# Mutating a nanobody against a BrnT family toxin

The target is a bacterial BrnT family toxin: MMNWAQIAGFDWNEGNSRKNSEKHSVGQSEAEAIFFNEPLLVLEDSKHSQTEARLHALGETDDARLLHITFTLRHNDTLIRVISARDMHRKERAVYEQVKKDS

The starting nanobody, numbered sequentially along its chain: QVQLVESGGGLVQAGGSLRLSCAASGSSISTYIMGWYRQAPGKQRELVAAIVVDGKTAYGDFVKGRFTISRGNAKNTVYLQMNSLSVEDTAVYYCAAREPTRPFAPYQYWGQGTQVTVSS

A model of the two together, with the target as the first chain:
């Protein structure tokens, strides 16, 4: 369960910033934006990771781009480390759009 | 509703130390997540250090144990102790505050910044 009150920002370095920009054309500010906008759907990855929990977010940028972001928490769960950011797939978009209608 | 004013910047020799202060007014900092950011010319603004409401701290990778953020709630002030400074630390340093809310807000309140210049 995410403790949003303990989140102080994002953990960026060249390793994750350049990778997502080059692979999926998602900028650092663009990826951050979905965490500031509503609705935001967050799911924990139930497929097991022994050392680091992975989470998945579905959200919307300031320009209405719909993103899927894989992320983890670093520094005692105070920083969001974006691992992968990409456009939503069709099924993800359908789920997200239903949540928008219900909210 | 919080105003932030940084002080303590200046010129310092490589290997030296500085202590930055961020005095807050208008609201108690005890309810905010407080951060120090820096921006050098031509670079993106980057997180230096943060302290959350319960006192946990986080640091940018480049800090490597050289800096310490702390909070004086009685004085409504956040500090950044910077040791072992190098030329690469030259930047404008900003104090920032955000409410610990869901959903996130970006850091909402920012100081005007204080210049740190490290000479070799």
């Amino acid at each position: 369960m995410m403790n949003w009150a303990q989140i102080a920002g994002f953990d960026w370095n060249e390793g994750n910033s350049r990778k997502n920009s080059e692979k999926h054309s998602v900028g650092q500010s663009e990826a951050e934006a979905i965490f500031f906008n509503e609705p935001l759907l967050v799911l924990e990855d139930s497929k097991h990771s022994q050392t680091e929990a992975r989470l998945h977010a579905l959200g919307e940028t300031d320009d209405a781009r719909l993103l899927h972001i894989t992320f983890t928490l670093r520094h005692n769960d105070t920083l969001i480390r974006v691992i992968s950011a990409r456009d939503m797939h069709r099924k993800e978009r359908a789920v997200y759009e239903q949540v928008k209608k219900d909210s | 509703q919080v105003q932030l004013v940084e002080s303590g910047g200046g010129l310092v020799q490589a290997g030296g130390s500085l202590r930055l202060s961020c005095a807050a007014s208008g609201s108690s900092i005890s309810t905010y997540i407080m951060g120090w950011y820096r921006q050098a010319p031509g670079k993106q603004r980057e997180l230096v250090a943060a302290i959350v409401v319960d006192g946990k701290t986080a640091y940018g990778d480049f800090v490597k144990g050289r800096f310490t953020i702390s909070r004086g709630n009685a004085k409504n002030t956040v500090y950044l102790q910077m040791n072992s400074l190098s030329v690469e630390d030259t930047a404008v340093y900003y104090c920032a505050a955000r409410e610990p809310t869901r959903p996130f807000a970006p850091y909402q309140y920012w100081g005007q910044g204080t210049q740190v210049t490290v000479s070799s």

Each effect described here rests on a computed assessment of a predicted complex, so neither structures nor outcomes are measured.

## Round 1

Problem: What happens when the binder takes T57A in CDR2 and F104L in CDR3?

Solution: Predicted affinity decreases, so the starting design remains the reference, the best design so far. There, T57 only grazes the target's H75, while F104 nestles among its hydrophobic W4, I7, F35, F36 and I80. Leucine may fit that patch less well, but the variant cannot be placed reliably, and either mutation could be responsible.

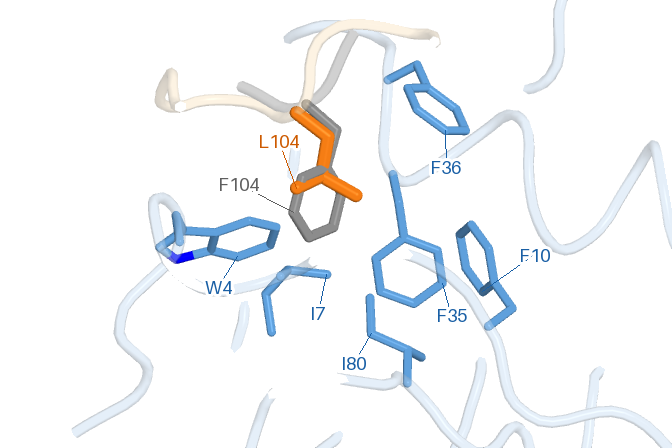
F104L, with the old side chain gray, the new one orange, and target residues including W4, I7, F35, F36 and I80 blue. Each close-up shows one of several predicted models, with close polar atoms joined by dashes; the text goes by what most predictions agree on, which may be fewer bonds.

## Round 2

Problem: How does R98W in CDR3 fare?

Solution: Predicted affinity decreases sharply. In the reference, R98 hydrogen-bonds to the backbone of target I7; with tryptophan, no dependable binding mode emerges. A rigid, bulky ring probably cannot reach that backbone as a flexible, positively charged side chain can.

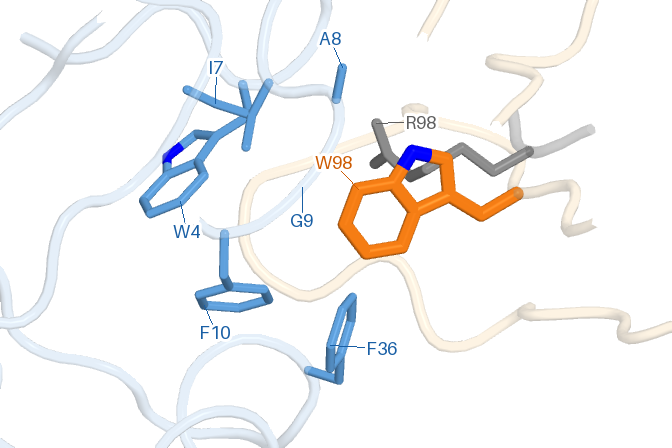
R98W with target residues W4, I7, A8 and F36.

## Round 3

Problem: What does R102L in CDR3 do?

Solution: Predicted affinity is essentially unchanged, and the reference stays. Arginine and leucine both rest against target W4, which suggests that this contact does not need a positive charge.

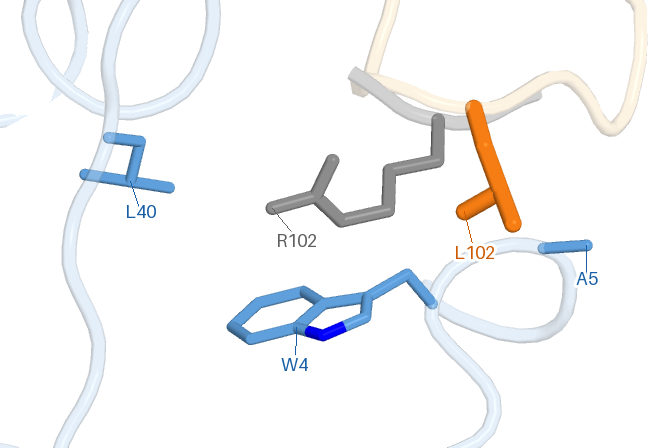
R102L with target residues W4, A5 and L40.

## Round 4

Problem: What follows from pairing A58G in CDR2 with F104P in CDR3?

Solution: Predicted affinity increases, and both mutations enter the reference. A58 sits against target H75 and L79, whereas glycine only brushes those residues and T78. Proline keeps just target W4 and F36 from phenylalanine's partners.

Elsewhere, the binder gains backbone hydrogen bonds from V53 to target Q6 and from Y59 to target H75. Its D61 now meets target N13, while its K56 leaves target T78. Glycine may let CDR2 settle closer, and proline may stiffen CDR3, but their contributions cannot be separated.

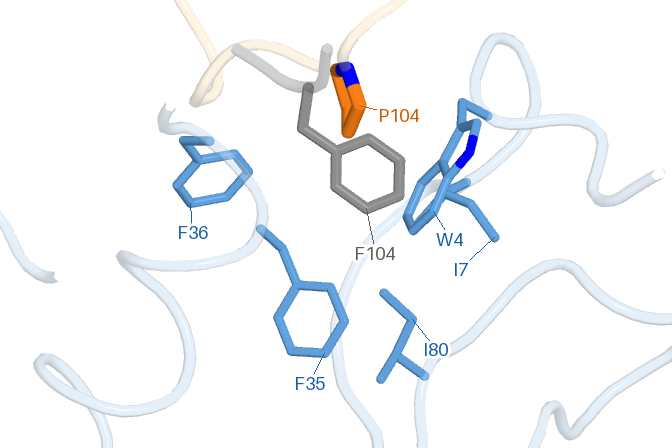
F104P with target residues W4, I7, F35, F36 and I80.

## Round 5

Problem: How does P104V in CDR3 compare with the reference?

Solution: Predicted affinity holds about level, so proline stays. Valine keeps target W4 and F36 and adds I7, but the binder's I33 and V53 lose their interactions with target Q6. The gain and losses may cancel.

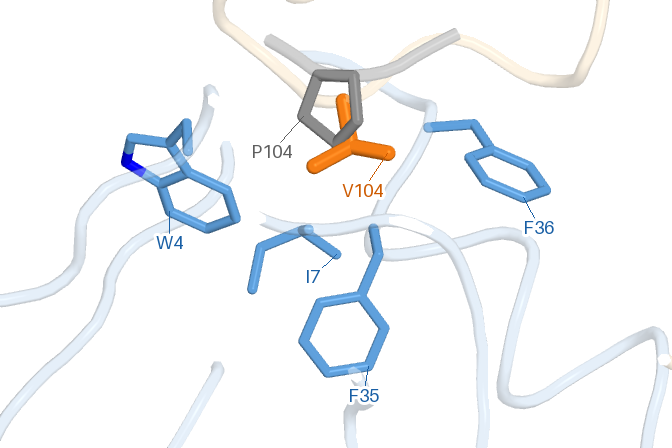
P104V with target residues W4, I7, F35 and F36.

## Round 6

Problem: What is the effect of V53I with G58A, both in CDR2?

Solution: The pair decreases predicted affinity. Position 53 keeps its backbone hydrogen bond to target Q6. Alanine again presses on target H75 and L79, binder K56 regains target T78, and binder D61 no longer lies near the like-charged target D11. These seemingly helpful changes do not explain the result. The methyl group at 58 might hinder a close fit, though V53I could also contribute.

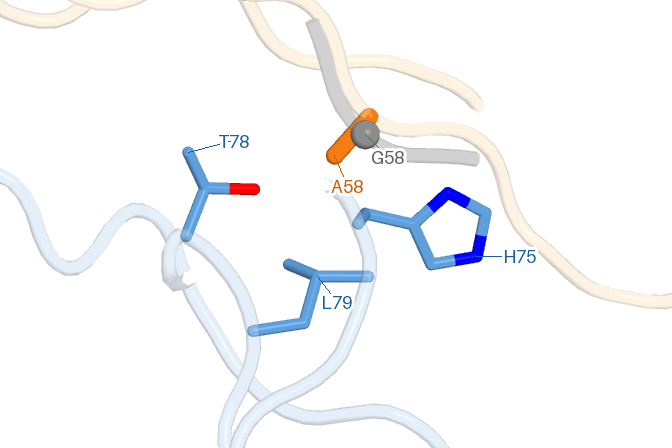
G58A with target residues H75, T78 and L79.

## Round 7

Problem: What comes of A50K in CDR2?

Solution: A large decrease in predicted affinity follows. A50 makes only glancing contact with target A8, and the lysine variant's placement is uncertain. A long, charged side chain probably lacks room here, so light contact need not mean free space.

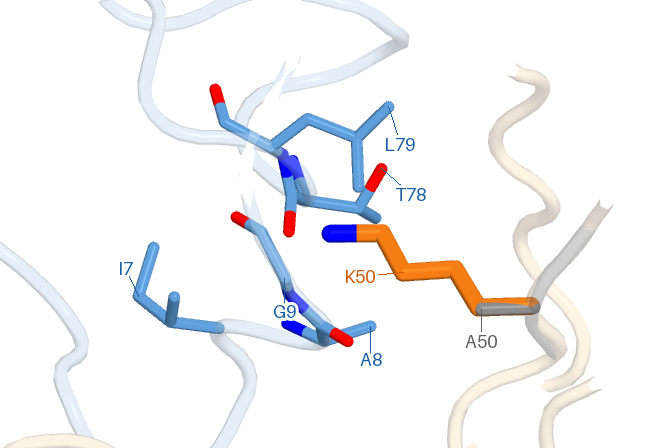
A50K laid onto the earlier design's pose, with target residues I7, A8, T78 and L79.

## Round 8

Problem: How does the binder respond to G58Q in CDR2?

Solution: Its predicted affinity decreases steeply. Glycine skims target H75, T78 and L79, while the glutamine variant has no trustworthy modelled contacts. The binder's backbone may run too close to this surface to admit a sizeable side chain.

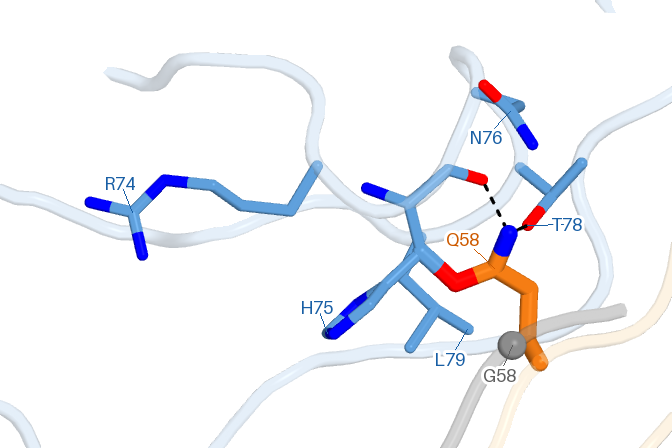
G58Q with target residues H75, N76, T78 and L79.

## Round 9

Problem: What does A50Y in CDR2 do?

Solution: It greatly decreases predicted affinity. Alanine's faint contact with target A8 gives way to a complex that cannot be modelled with confidence. Tyrosine and lysine differ chemically but fare alike, pointing to size as the likely difficulty.

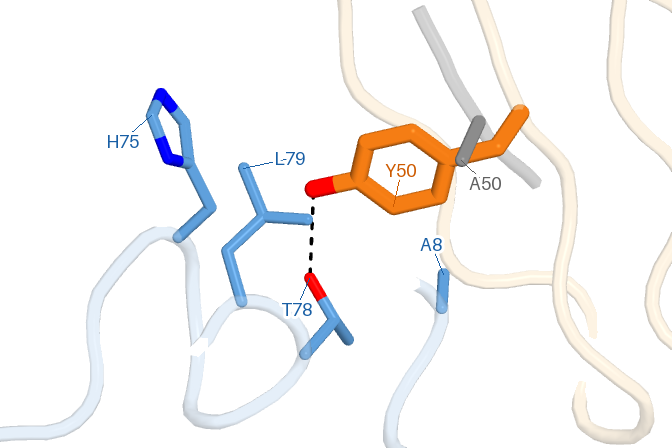
A50Y with target residues A8, H75, T78 and L79.

## Round 10

Problem: What happens with P106M in CDR3?

Solution: Predicted affinity decreases markedly. P106 lies against target F36, and the variant finds no convincing position on the target. Methionine is also nonpolar, so proline's compact shape or its restraint of the loop may be what matters.

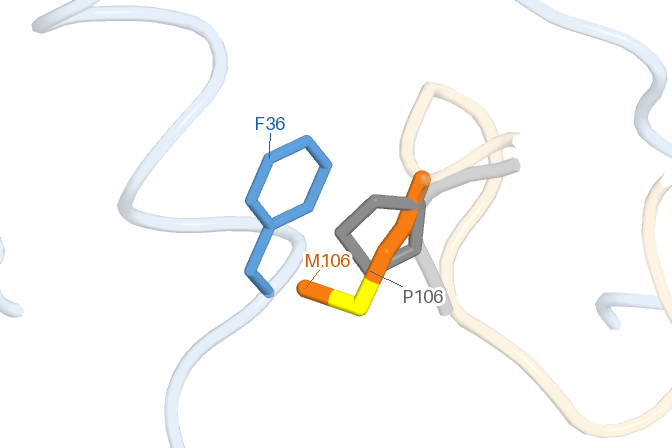
P106M with target residue F36.

## Round 11

Problem: How does R102T in CDR3 fare?

Solution: Predicted affinity increases, and R102T joins the reference. Threonine leans on target W4 just as arginine does, so the contacts leave the gain unexplained. Because leucine makes little difference, threonine's small size or hydroxyl group is a likelier cause than loss of charge alone.

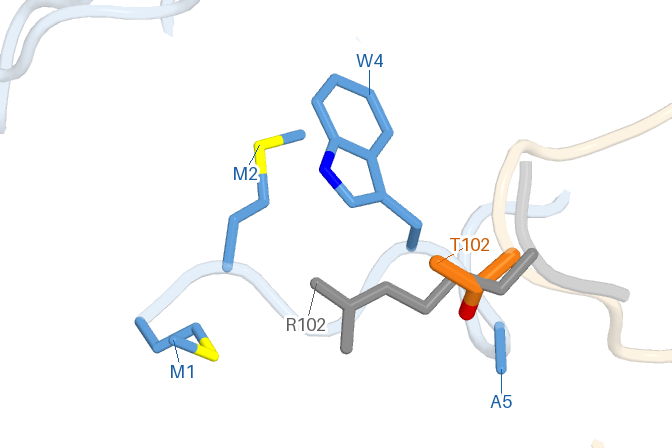
R102T with target residues M1, M2, W4 and A5.

## Round 12

Problem: What is the effect of K56Q in CDR2?

Solution: This mutation decreases predicted affinity. Lysine in the reference and glutamine in the variant both touch target N76, so no lost contact accounts for it. Lysine's charge or longer reach may help.

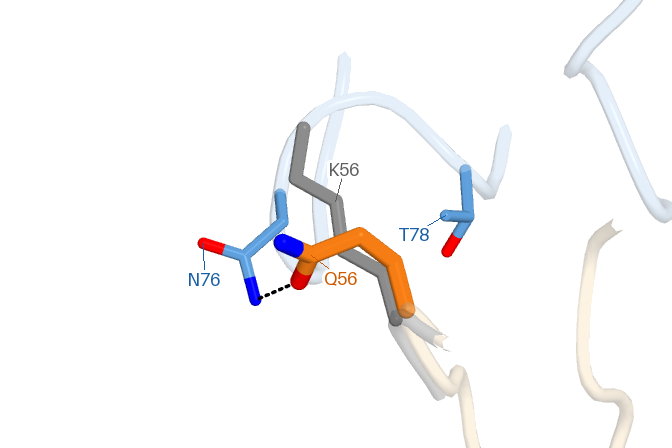
K56Q with target residues N76 and T78.

## Round 13

Problem: What results from Y59F in CDR2 together with Y107R in CDR3?

Solution: Predicted affinity decreases sharply, and the variant's pose is unreliable. In the reference, Y59 makes a backbone hydrogen bond to target H75, which phenylalanine could in principle keep. Y107 both covers target A8 and hydrogen-bonds to its backbone. That makes Y107R the likelier cause, although it is not tested alone.

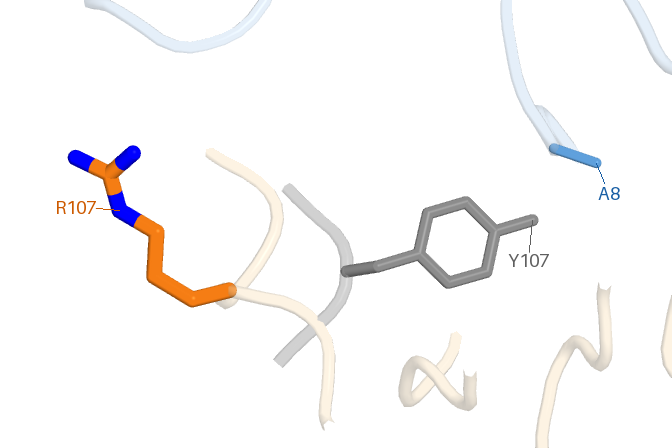
Y107R laid onto the earlier design's pose, with target residue A8.

## Round 14

Problem: How does K56H in CDR2 compare with the reference?

Solution: There is a large decrease in predicted affinity. Histidine retains lysine's contact with target N76, so the contacts offer no explanation. Like glutamine, it is shorter than lysine and usually uncharged, consistent with a preference for length or positive charge.

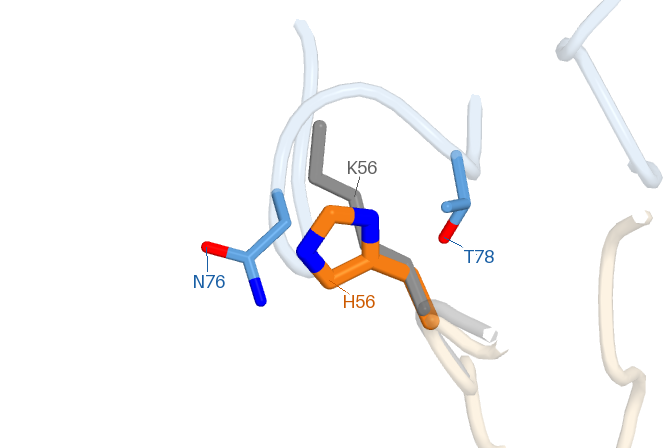
K56H with target residues N76 and T78.

## Round 15

Problem: What happens when D54L in CDR2 accompanies Y107L in CDR3?

Solution: Together they decrease predicted affinity greatly, leaving no well-defined complex. In the reference, D54 only grazes target Q6, whereas Y107 holds target A8 through packing and a hydrogen bond. Leucine's side chain cannot supply that bond, though removing the charge at 54 may matter too.

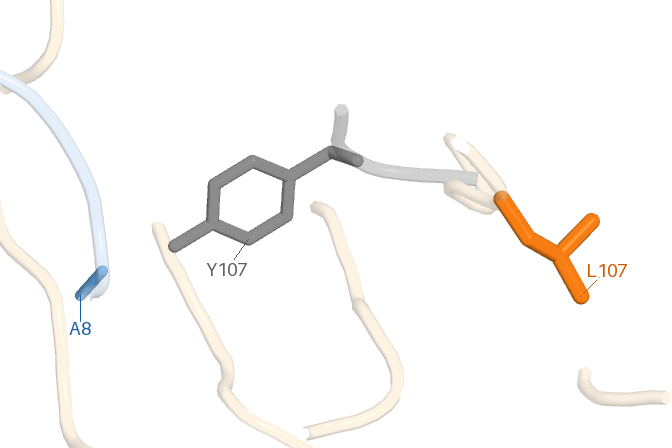
Y107L laid onto the earlier design's pose, with target residue A8.

## Round 16

Problem: What does R98K in CDR3 do?

Solution: It increases predicted affinity and is carried into the reference. Lysine preserves the hydrogen bond to the backbone of target I7, while binder P104 loses touch with target F36. The contacts alone do not explain the gain. Given the result with tryptophan, a slim, flexible donor may fit this site most easily.

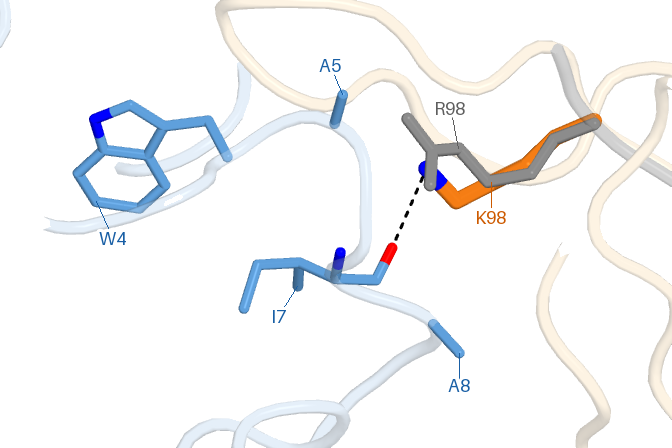
R98K with target residues W4, A5, I7 and A8.

## Round 17

Problem: What follows from G58L in CDR2 with P100R in CDR3?

Solution: Predicted affinity decreases steeply, and the reference stands. G58 lightly meets target H75, T78 and L79, and P100 rests on target A5; the variant cannot be positioned with confidence. Crowding at 58 would agree with the glutamine result, but losing proline may also disturb CDR3.

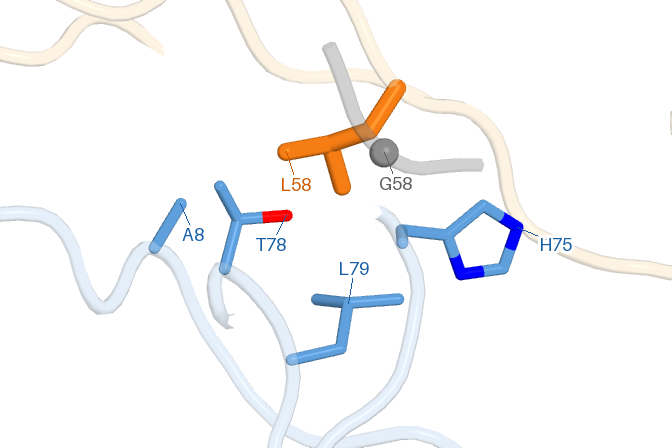
G58L with target residues A8, H75, T78 and L79.

## What the predictions favor

The best design carries A58G, R98K, R102T and F104P, and its predicted affinity is far higher than that of the start.

Final sequence: QVQLVESGGGLVQAGGSLRLSCAASGSSISTYIMGWYRQAPGKQRELVAAIVVDGKTGYGDFVKGRFTISRGNAKNTVYLQMNSLSVEDTAVYYCAAKEPTTPPAPYQYWGQGTQVTVSS

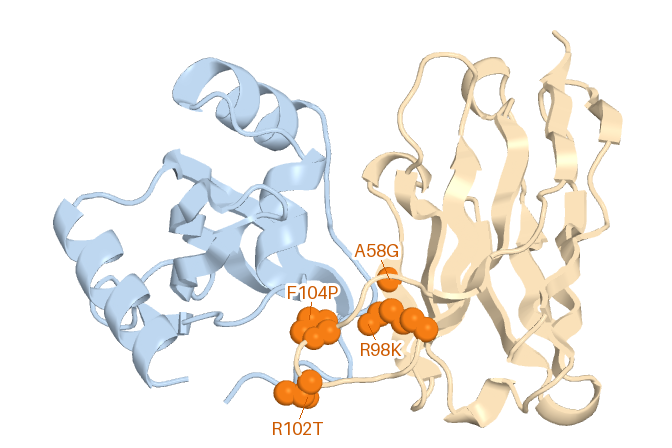
The whole final complex, with the target pale blue, the binder pale orange, and side chains that differ from the start as orange spheres.

In this confidently modelled interface, the binder grips the backbone of the target's N-terminal loop. The predictions favor a flexible, positive donor at binder position 98, preferably lysine, for target I7. They also support keeping Y107 for target A8, although it is changed only in paired mutations.

Compact CDR3 side chains supply packing: P100 on target A5, T102 and P104 on target W4, P103 on target E38, and P106 on target F36. Valine serves about as well at 104, so extra contacts need not raise predicted affinity.

Outside CDR3, binder I33 and V52 meet target Q6, and binder L47, K56, Y59 and D61 meet target L79, N76, H75 and N13, respectively. Here the predictions favor lysine at binder position 56 and very small residues at 50 and 58. They disfavor bulk at those two small sites, glutamine or histidine at 56, tryptophan at 98 and methionine at 106.